# Side-chain swaps in an antibody Fv against polyribonucleotide nucleotidyltransferase

The starting design was an antibody Fv set against polyribonucleotide nucleotidyltransferase from Pentapetalae, possibly a single domain of it. Nothing here was measured: every structure and outcome was computed.

Target sequence: MSKCSPPPSKMLSKYAPLIHVMKVKPEKINLIIGSGGKKVKSIIEETGVEYIDTQDDGIVKITAKDQSSLEKSKAIISKLTMVPTVGDIYRERQRK

Starting design: VH: QVQLQQSGAELVKPGASVKLSCKASGYTFTDYLMYWVKQRPGQGLEWIGEILPYDDDTNFNEKFKSKATLTVDKSSSTAYMQLSSLTSEDSAVYYCTRGPPGRYWGQGTLVTVSA VL: DIQMTQSPASLSVSVGETVTITCRASENIFNKLAWYQQKQGKSPQLLVYAASKLADGVPSRFSGSGSGTQYSLKINSLQSEDFGSYYCQHNGYSPPTFGGGTKLEIK

Computed backbone of the complex, before any changes:
Amino acid sequence: MSKCSPPPSKMLSKYAPLIHVMKVKPEKINLIIGSGGKKVKSIIEETGVEYIDTQDDGIVKITAKDQSSLEKSKAIISKLTMVPTVGDIYRERQRK
Amino acid sequence: QVQLQQSGAELVKPGASVKLSCKASGYTFTDYLMYWVKQRPGQGLEWIGEILPYDDDTNFNEKFKSKATLTVDKSSSTAYMQLSSLTSEDSAVYYCTRGPPGRYWGQGTLVTVSA
Amino acid sequence: DIQMTQSPASLSVSVGETVTITCRASENIFNKLAWYQQKQGKSPQLLVYAASKLADGVPSRFSGSGSGTQYSLKINSLQSEDFGSYYCQHNGYSPPTFGGGTKLEIK
Repeated sequence: MSKCSPPPSKMLSKYAPLIHVMKVKPEKINLIIGSGGKKVKSIIEETGVEYIDTQDDGIVKITAKDQSSLEKSKAIISKLTMVPTVGDIYRERQRK
Repeated sequence: QVQLQQSGAELVKPGASVKLSCKASGYTFTDYLMYWVKQRPGQGLEWIGEILPYDDDTNFNEKFKSKATLTVDKSSSTAYMQLSSLTSEDSAVYYCTRGPPGRYWGQGTLVTVSA
Repeated sequence: DIQMTQSPASLSVSVGETVTITCRASENIFNKLAWYQQKQGKSPQLLVYAASKLADGVPSRFSGSGSGTQYSLKINSLQSEDFGSYYCQHNGYSPPTFGGGTKLEIK
């Protein structure tokens, strides 16, 4: 009975867009957007995600066709919005 | 306690340039876009352009692209707008505002272009 | 560029009346719309952002609504301090253009 069709989650994930919602500090939203939206457009172009929606309260919604592009965009946004701490983890930040 | 303090009124001649300032306090200057807005007497608001102090990148309304130049001085938390080749059409109040949305506004700078 | 068509251009009303001002965007702006109040001789002040969220300190008689291309600002029970000019502005695309404004006057 339970095996009449493919499991919905497996088949749908190959054809449905991946959506990830993350929260950043609201004051960092402008760093994601950039002047004229140029930073967010650059992130989309570099990672291949379909689009990125930002809200004033810090909500960021990423729509992607595959997990690889989604993970790339998450990494870029997390680094861009992370508050640097004094110490070892951030010694090489300026090289990016 | 966010404050945007603009420079004083300007009386200038046609063909000259003027540089307006907007000093910010009470927030992290580099993290927010600064907008500039024009309002001619009795008229509406026009968006001129924006600058992100984090990277100095700018974006303009096409109408103002050859008229306005936007810069910042991060050490003094001050944004600047230079208006060039002034005509009577440039006589207006000019605002700086931290956006989007325009949550905090400067008091405005009156520019009067008079022959 | 997105055209913001604001109406009416002016309105003459009495204290206690309810007023609705509208903005139409030429394209979907995804609720990225703000409303400002400007009293004569003063800087604009934010009333509403994200189409429907009240800015801090704004009286509850103000409300924003709409989606897609159609947005409205409503003022219930108009007070004498509410007269002035009102502007919408989108933030859905660059440039973030303003509507033409609505002048609200005492009848």

With each chain numbered sequentially, heavy-chain CDR-H1 and CDR-H2 lay along the target's helical Glu27, Lys28, Asn30 and Leu31, its Ser35–Gly36 loop, and Lys38. The light chain reached target Asp53, Thr54, Asp56 and Asp57. Each candidate was built from, and compared with, the best design so far, called the parent sequence.

## Heavy-chain Thr58Leu

Heavy-chain Thr58, in CDR-H2, made a backbone hydrogen bond with target Lys38. Modeling Thr58Leu suggested greatly impaired binding. No reliable pose emerged. Leucine has the same backbone groups, so the contact alone did not explain this.

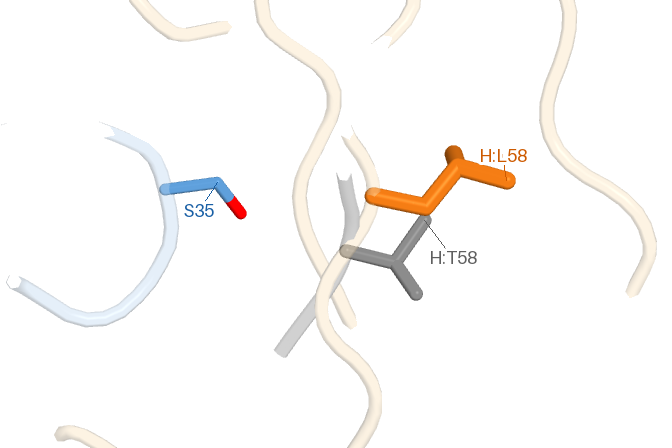
Heavy-chain Thr58Leu near target Ser35, with the old side chain gray, the new one orange and target residues blue. Here and below, any dashes link polar atoms that lie close in one sampled model; the text counts only contacts that most of the models share.

## Heavy-chain Tyr54Lys

Heavy-chain Tyr54, in CDR-H2, rested against target Leu31. The predicted effect of Tyr54Lys was a reduction in binding. Lysine still reached Leu31, but a flexible, charged chain probably covered that hydrophobic residue less well than a ring.

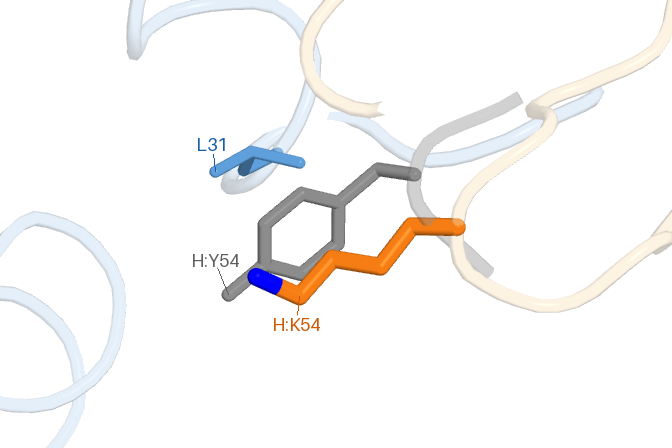
Heavy-chain Tyr54Lys beside target Leu31.

## Heavy-chain Glu50Ser and light-chain Tyr49Trp

Heavy-chain Glu50, in CDR-H2, touched target Ser35 and hydrogen-bonded to the Gly36 backbone, while light-chain framework Tyr49 leaned on target Asp56. With Glu50Ser and Tyr49Trp, the candidate ended up binding far worse in the prediction. Its placement was uncertain. Serine may have been too short to reach the loop, or tryptophan too bulky.

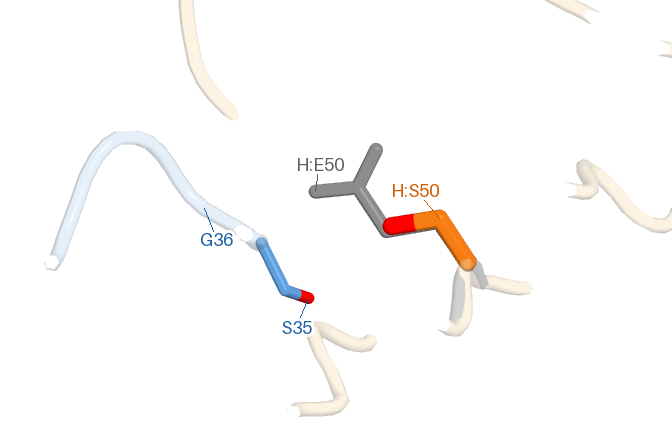
Heavy-chain Glu50Ser, laid onto the parent's pose, with target Ser35 and Gly36.

## Heavy-chain Tyr32Arg and Glu50Lys

Heavy-chain Tyr32, in CDR-H1, lay against target Glu27, and heavy-chain Glu50 held the Ser35–Gly36 loop. Tyr32Arg with Glu50Lys appeared, in the model, to weaken binding severely. There was no dependable pose. Lysine cannot accept hydrogen bonds as glutamate does, though losing the ring could also have mattered.

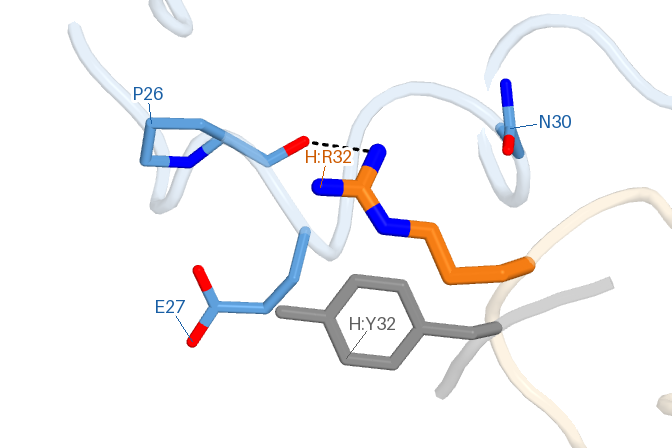
Heavy-chain Tyr32Arg with target Pro26, Glu27 and Asn30.

## Light-chain Lys32Leu

Light-chain Lys32, in CDR-L1, formed a salt bridge with target Asp53 and a hydrogen bond to the Thr54 backbone. The computed effect of Lys32Leu was a large reduction in binding. The Fv found no convincing position, plausibly because leucine could supply neither polar interaction with this strand.

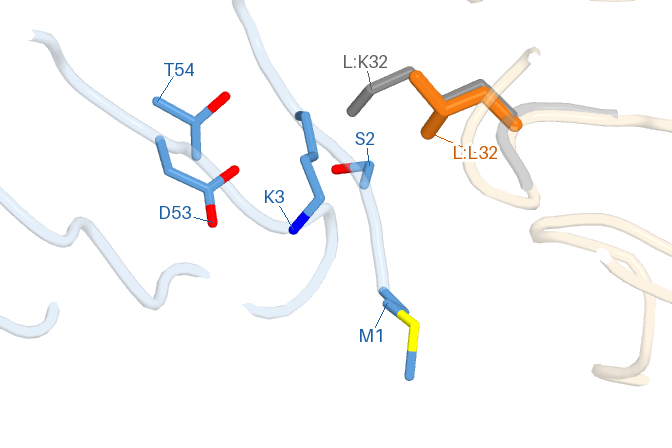
Light-chain Lys32Leu with target Met1, Ser2, Lys3, Asp53 and Thr54.

## Light-chain Tyr49Pro

Light-chain Tyr49 contacted target Asp56 from the framework. With Tyr49Pro, the candidate was expected to bind about as well as before, and the parent sequence was kept. Proline only grazed Asp56. Heavy-chain Arg103 gained a salt bridge to that residue while light-chain Lys53 lost its bridge to target Asp57, changes that may have canceled out.

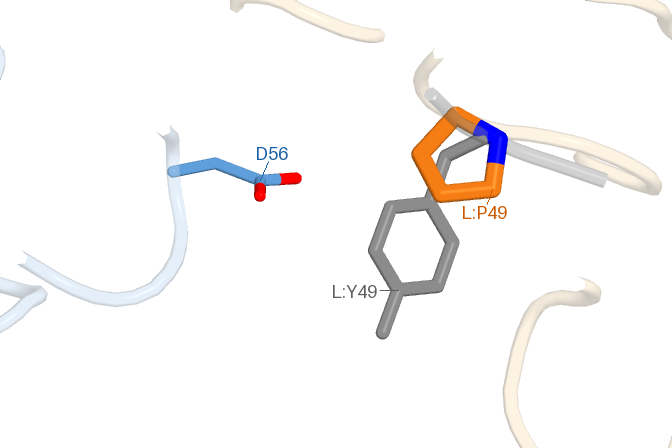
Light-chain Tyr49Pro near target Asp56.

## Heavy-chain Asp57Glu and light-chain Lys32Arg

Heavy-chain Asp57, in CDR-H2, paired with target Lys38 and met Ser35 through close contact and a backbone hydrogen bond. Light-chain Lys32 held target Asp53 and Thr54. Modeled together, Asp57Glu and Lys32Arg appeared to impair binding greatly. No trustworthy pose resulted. Both swaps preserved charge, so length or shape probably mattered at one site or both.

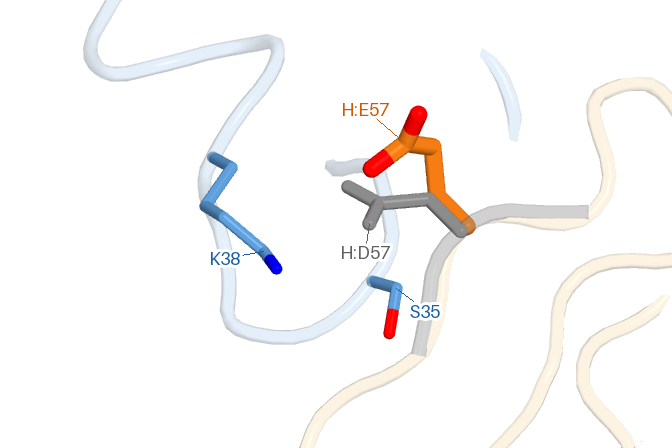
Heavy-chain Asp57Glu, laid onto the parent's pose, with target Ser35 and Lys38.

## Heavy-chain Asp31Asn and Leu33Ile

In CDR-H1, heavy-chain Asp31 formed a salt bridge with target Lys28. Heavy-chain Leu33 touched target Asn30 and Ser35, with a backbone hydrogen bond to Asn30. The predicted effect of Asp31Asn with Leu33Ile was an improvement, and this candidate became the parent sequence.

Asn31 traded the salt bridge for a hydrogen bond to the target Glu27 backbone, and Ile33 kept only the Asn30 contacts. Heavy-chain Glu50 gained a hydrogen bond to target Ser35, and heavy-chain Arg103 bridged to target Asp56. The Fv may have settled more snugly, but neither swap could be credited alone.

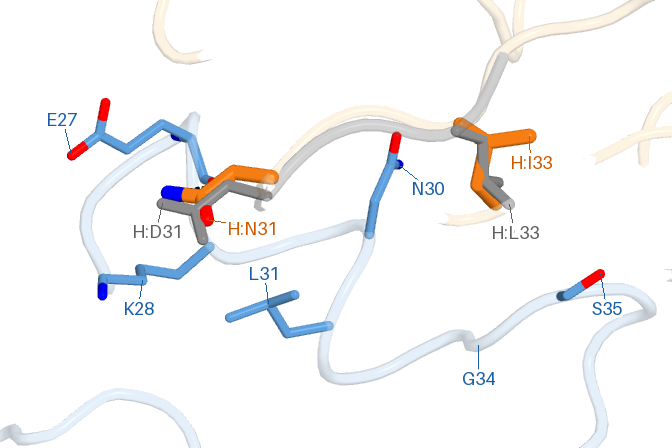
Heavy-chain Leu33Ile and Asp31Asn with target Glu27, Lys28, Asn30, Leu31, Gly34 and Ser35.

## Heavy-chain Asp57Pro and Thr58Ser

Heavy-chain Asp57 engaged target Ser35 and Lys38, and heavy-chain Thr58 made a backbone bond with Lys38. With Asp57Pro and Thr58Ser, predicted binding ended up far worse. Both backbone bonds survived, but the Lys38 salt bridge disappeared. Heavy-chain Glu50's bond to Ser35 became a backbone one, and heavy-chain Arg103 released target Asp56. Backbone bonds alone seemed insufficient here.

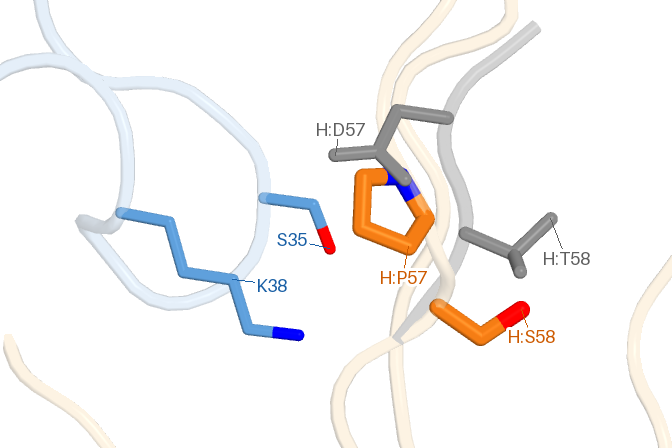
Heavy-chain Asp57Pro and Thr58Ser with target Ser35 and Lys38.

## Heavy-chain Asn31Tyr and Pro101Arg

Heavy-chain Asn31 bonded to the target Glu27 backbone, and heavy-chain Pro101, in CDR-H3, brushed target Asp56. Modeling Asn31Tyr with Pro101Arg pointed to badly impaired binding. Tyr31 spread over target Glu27, Lys28 and Leu31 without the hydrogen bond. Arg101 bridged to Asp56 while heavy-chain Arg103 let go, so the new salt bridge apparently just replaced an existing one.

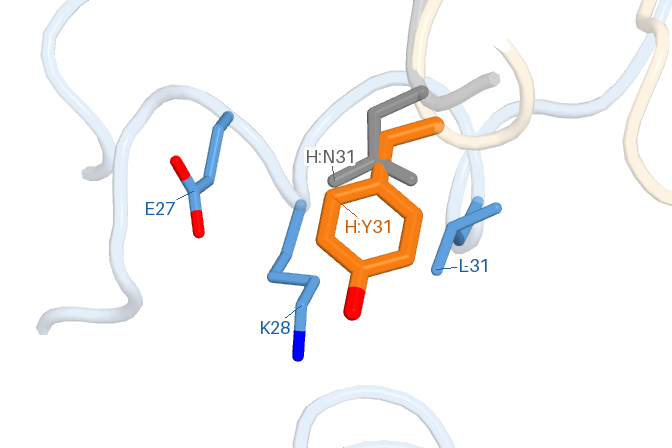
Heavy-chain Asn31Tyr with target Glu27, Lys28 and Leu31.

## Heavy-chain Asn31Ile

Heavy-chain Asn31 offered its amide to the target Glu27 backbone. The computed effect of Asn31Ile was a reduction in binding. Isoleucine touched target Glu27 and Leu31, but heavy-chain Leu52 lost Leu31 and heavy-chain Arg103 lost target Asp56. Nonpolar contact seemed a poor substitute for the hydrogen bond.

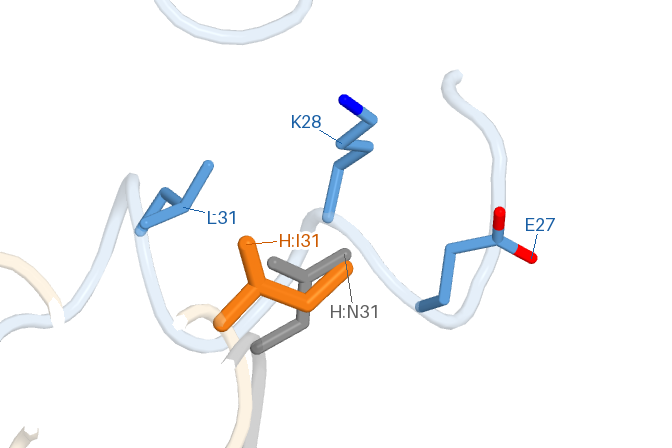
Heavy-chain Asn31Ile with target Glu27, Lys28 and Leu31.

## Heavy-chain Glu50Tyr and Asn59Leu

Heavy-chain Glu50 hydrogen-bonded to target Ser35 and Gly36. Heavy-chain Asn59, also in CDR-H2, made a backbone bond with Ser35 and sat against Gly36. With Glu50Tyr and Asn59Leu, the candidate was predicted to bind far worse. Its pose was unresolved, perhaps because bulkier, less polar groups suited the loop's exposed backbone poorly.

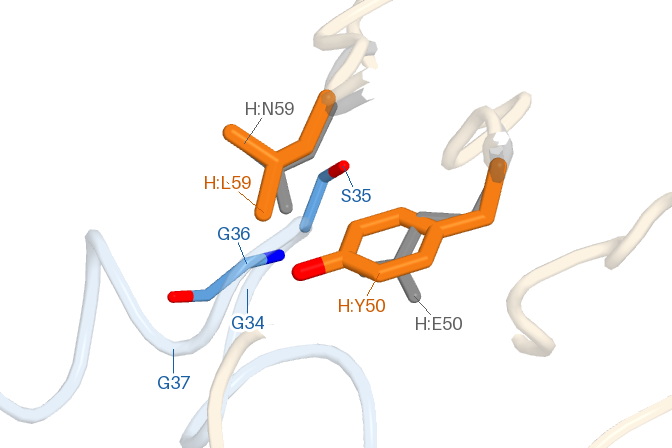
Heavy-chain Glu50Tyr and Asn59Leu, laid onto the parent's pose, with target Gly34, Ser35, Gly36 and Gly37.

## Heavy-chain Pro100Tyr and light-chain Gly92Phe

Heavy-chain Pro100, in CDR-H3, skimmed target Asn30 and Asp56, while light-chain Gly92, in CDR-L3, had no lasting contact. Modeled together, Pro100Tyr and Gly92Phe appeared to enhance binding, and both were carried forward.

Phe92 lay against target Pro6, Tyr100 found no consistent partner, and light-chain Ser94 lost its contact with target Gly36. Aromatic rings pair well with proline, which may have helped, but an indirect effect of Tyr100 could not be excluded.

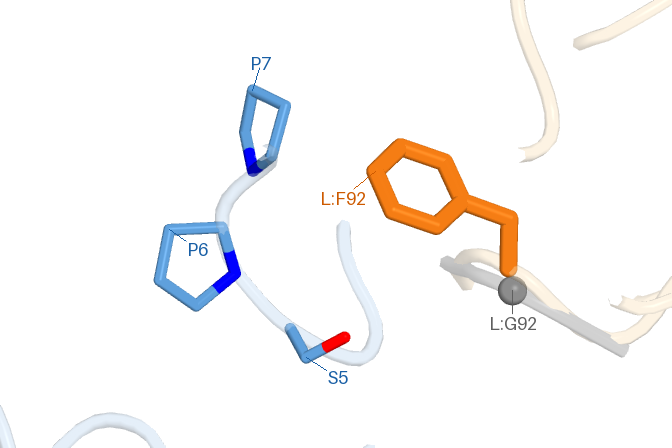
Light-chain Gly92Phe, with the old binder laid onto the new pose, near target Ser5, Pro6 and Pro7.

## Heavy-chain Asn59Gly and light-chain Lys32Ala

Heavy-chain Asn59 met target Ser35 and Gly36, and light-chain Lys32 held target Asp53 and Thr54. The predicted effect of Asn59Gly with Lys32Ala was a steep reduction in binding. No credible pose was found. Losing the lysine might have sufficed, as with Lys32Leu, leaving the glycine's share unknown.

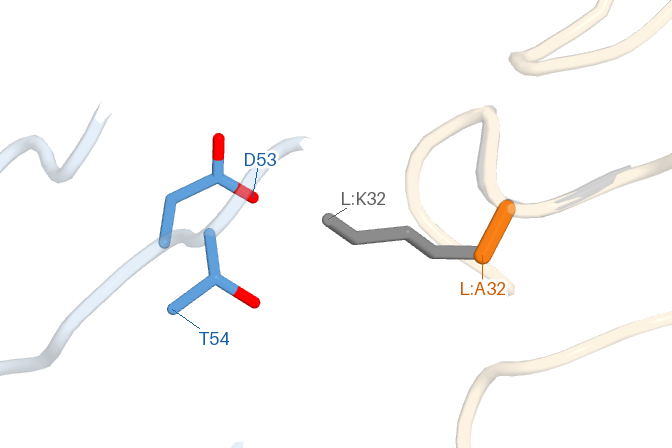
Light-chain Lys32Ala, laid onto the parent's pose, with target Asp53 and Thr54.

## Light-chain Phe30Arg

Light-chain Phe30, in CDR-L1, had no persistent target contact. With Phe30Arg, the candidate ended up binding better in the model and became the parent sequence. The pose shifted, Arg30 lay against target Tyr51, and light-chain Ser94 regained target Gly36. Arginine's long chain and flat, charged tip suit an aromatic neighbor, though the shift may also have contributed.

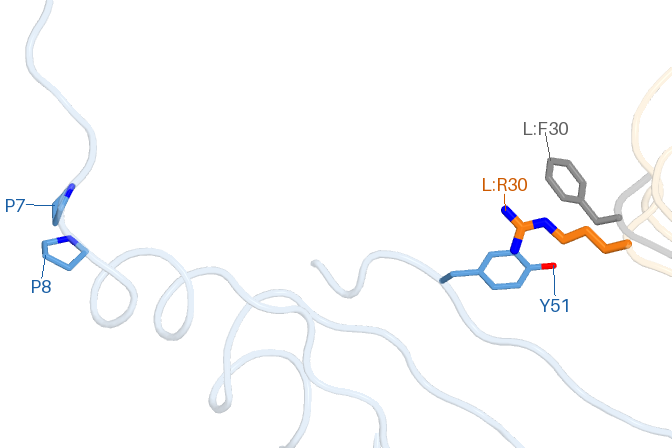
Light-chain Phe30Arg with target Pro7, Pro8 and Tyr51.

## Heavy-chain Tyr32Asn and Tyr54Phe

Heavy-chain Tyr32 covered target Glu27, and heavy-chain Tyr54 covered target Leu31. Modeling Tyr32Asn with Tyr54Phe suggested sharply impaired binding. Phe54 kept Leu31, but Asn32 only grazed target Asn30. Heavy-chain Thr28 and Asn31 lost their hydrogen bonds to Glu27, and heavy-chain Leu52 lost Leu31. The ring at position 32 may have braced this patch, although neither swap was tried alone.

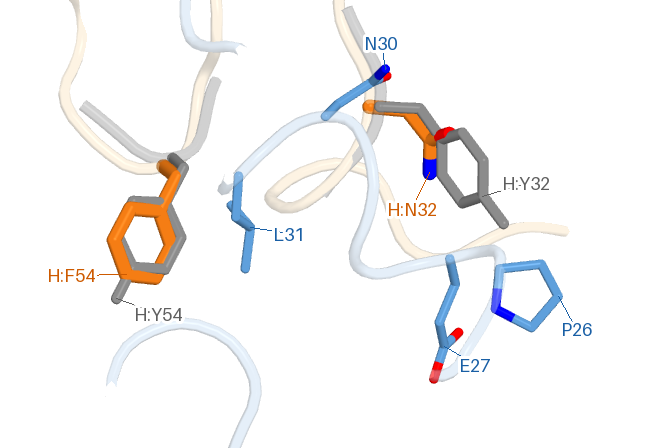
Heavy-chain Tyr32Asn and Tyr54Phe with target Pro26, Glu27, Asn30 and Leu31.

## The final design

The best design combined heavy-chain Asp31Asn, Leu33Ile and Pro100Tyr with light-chain Phe30Arg and Gly92Phe. It was predicted to bind far better than the start, with a confidently modeled interface.

Final design: VH: QVQLQQSGAELVKPGASVKLSCKASGYTFTNYIMYWVKQRPGQGLEWIGEILPYDDDTNFNEKFKSKATLTVDKSSSTAYMQLSSLTSEDSAVYYCTRGYPGRYWGQGTLVTVSA VL: DIQMTQSPASLSVSVGETVTITCRASENIRNKLAWYQQKQGKSPQLLVYAASKLADGVPSRFSGSGSGTQYSLKINSLQSEDFGSYYCQHNFYSPPTFGGGTKLEIK

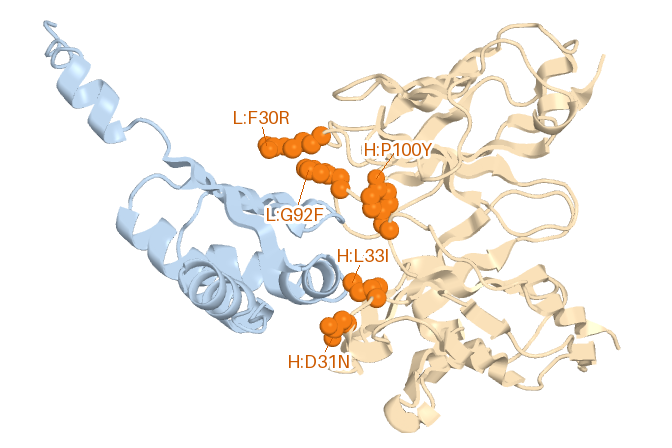
The whole final complex, with the target pale blue, the binder pale orange and side chains that differ from the start as orange spheres.

## What the target wanted

Along the target's Glu27–Leu31 helix, the predictions favored a small polar residue at heavy-chain 31 (asparagine, introduced with Ile33), tyrosine at heavy-chain 32, and hydrophobic cover from heavy-chain Leu52 and Tyr54. At target Ser35, Gly36 and Lys38, they favored keeping the polar set of heavy-chain Glu50, Asp57, Thr58 and Asn59, although only Thr58 was changed alone.

Target Asp53 and Thr54 appeared to need lysine at light-chain 32, and target Tyr51 suited arginine at light-chain 30. Heavy-chain Arg103 paired with target Asp56. Light-chain Phe92, introduced with heavy-chain Tyr100, was also favored, though its Pro6 contact was not among the main ones in the final model.

The predictions argued against nonpolar residues at heavy-chain 31 and 58 or light-chain 32, against lysine at heavy-chain 54, and against assuming that charge-preserving swaps were safe. Gains came from the CDR-H1 pair and from positions with little prior contact, while the CDR-H2 contacts were best left intact.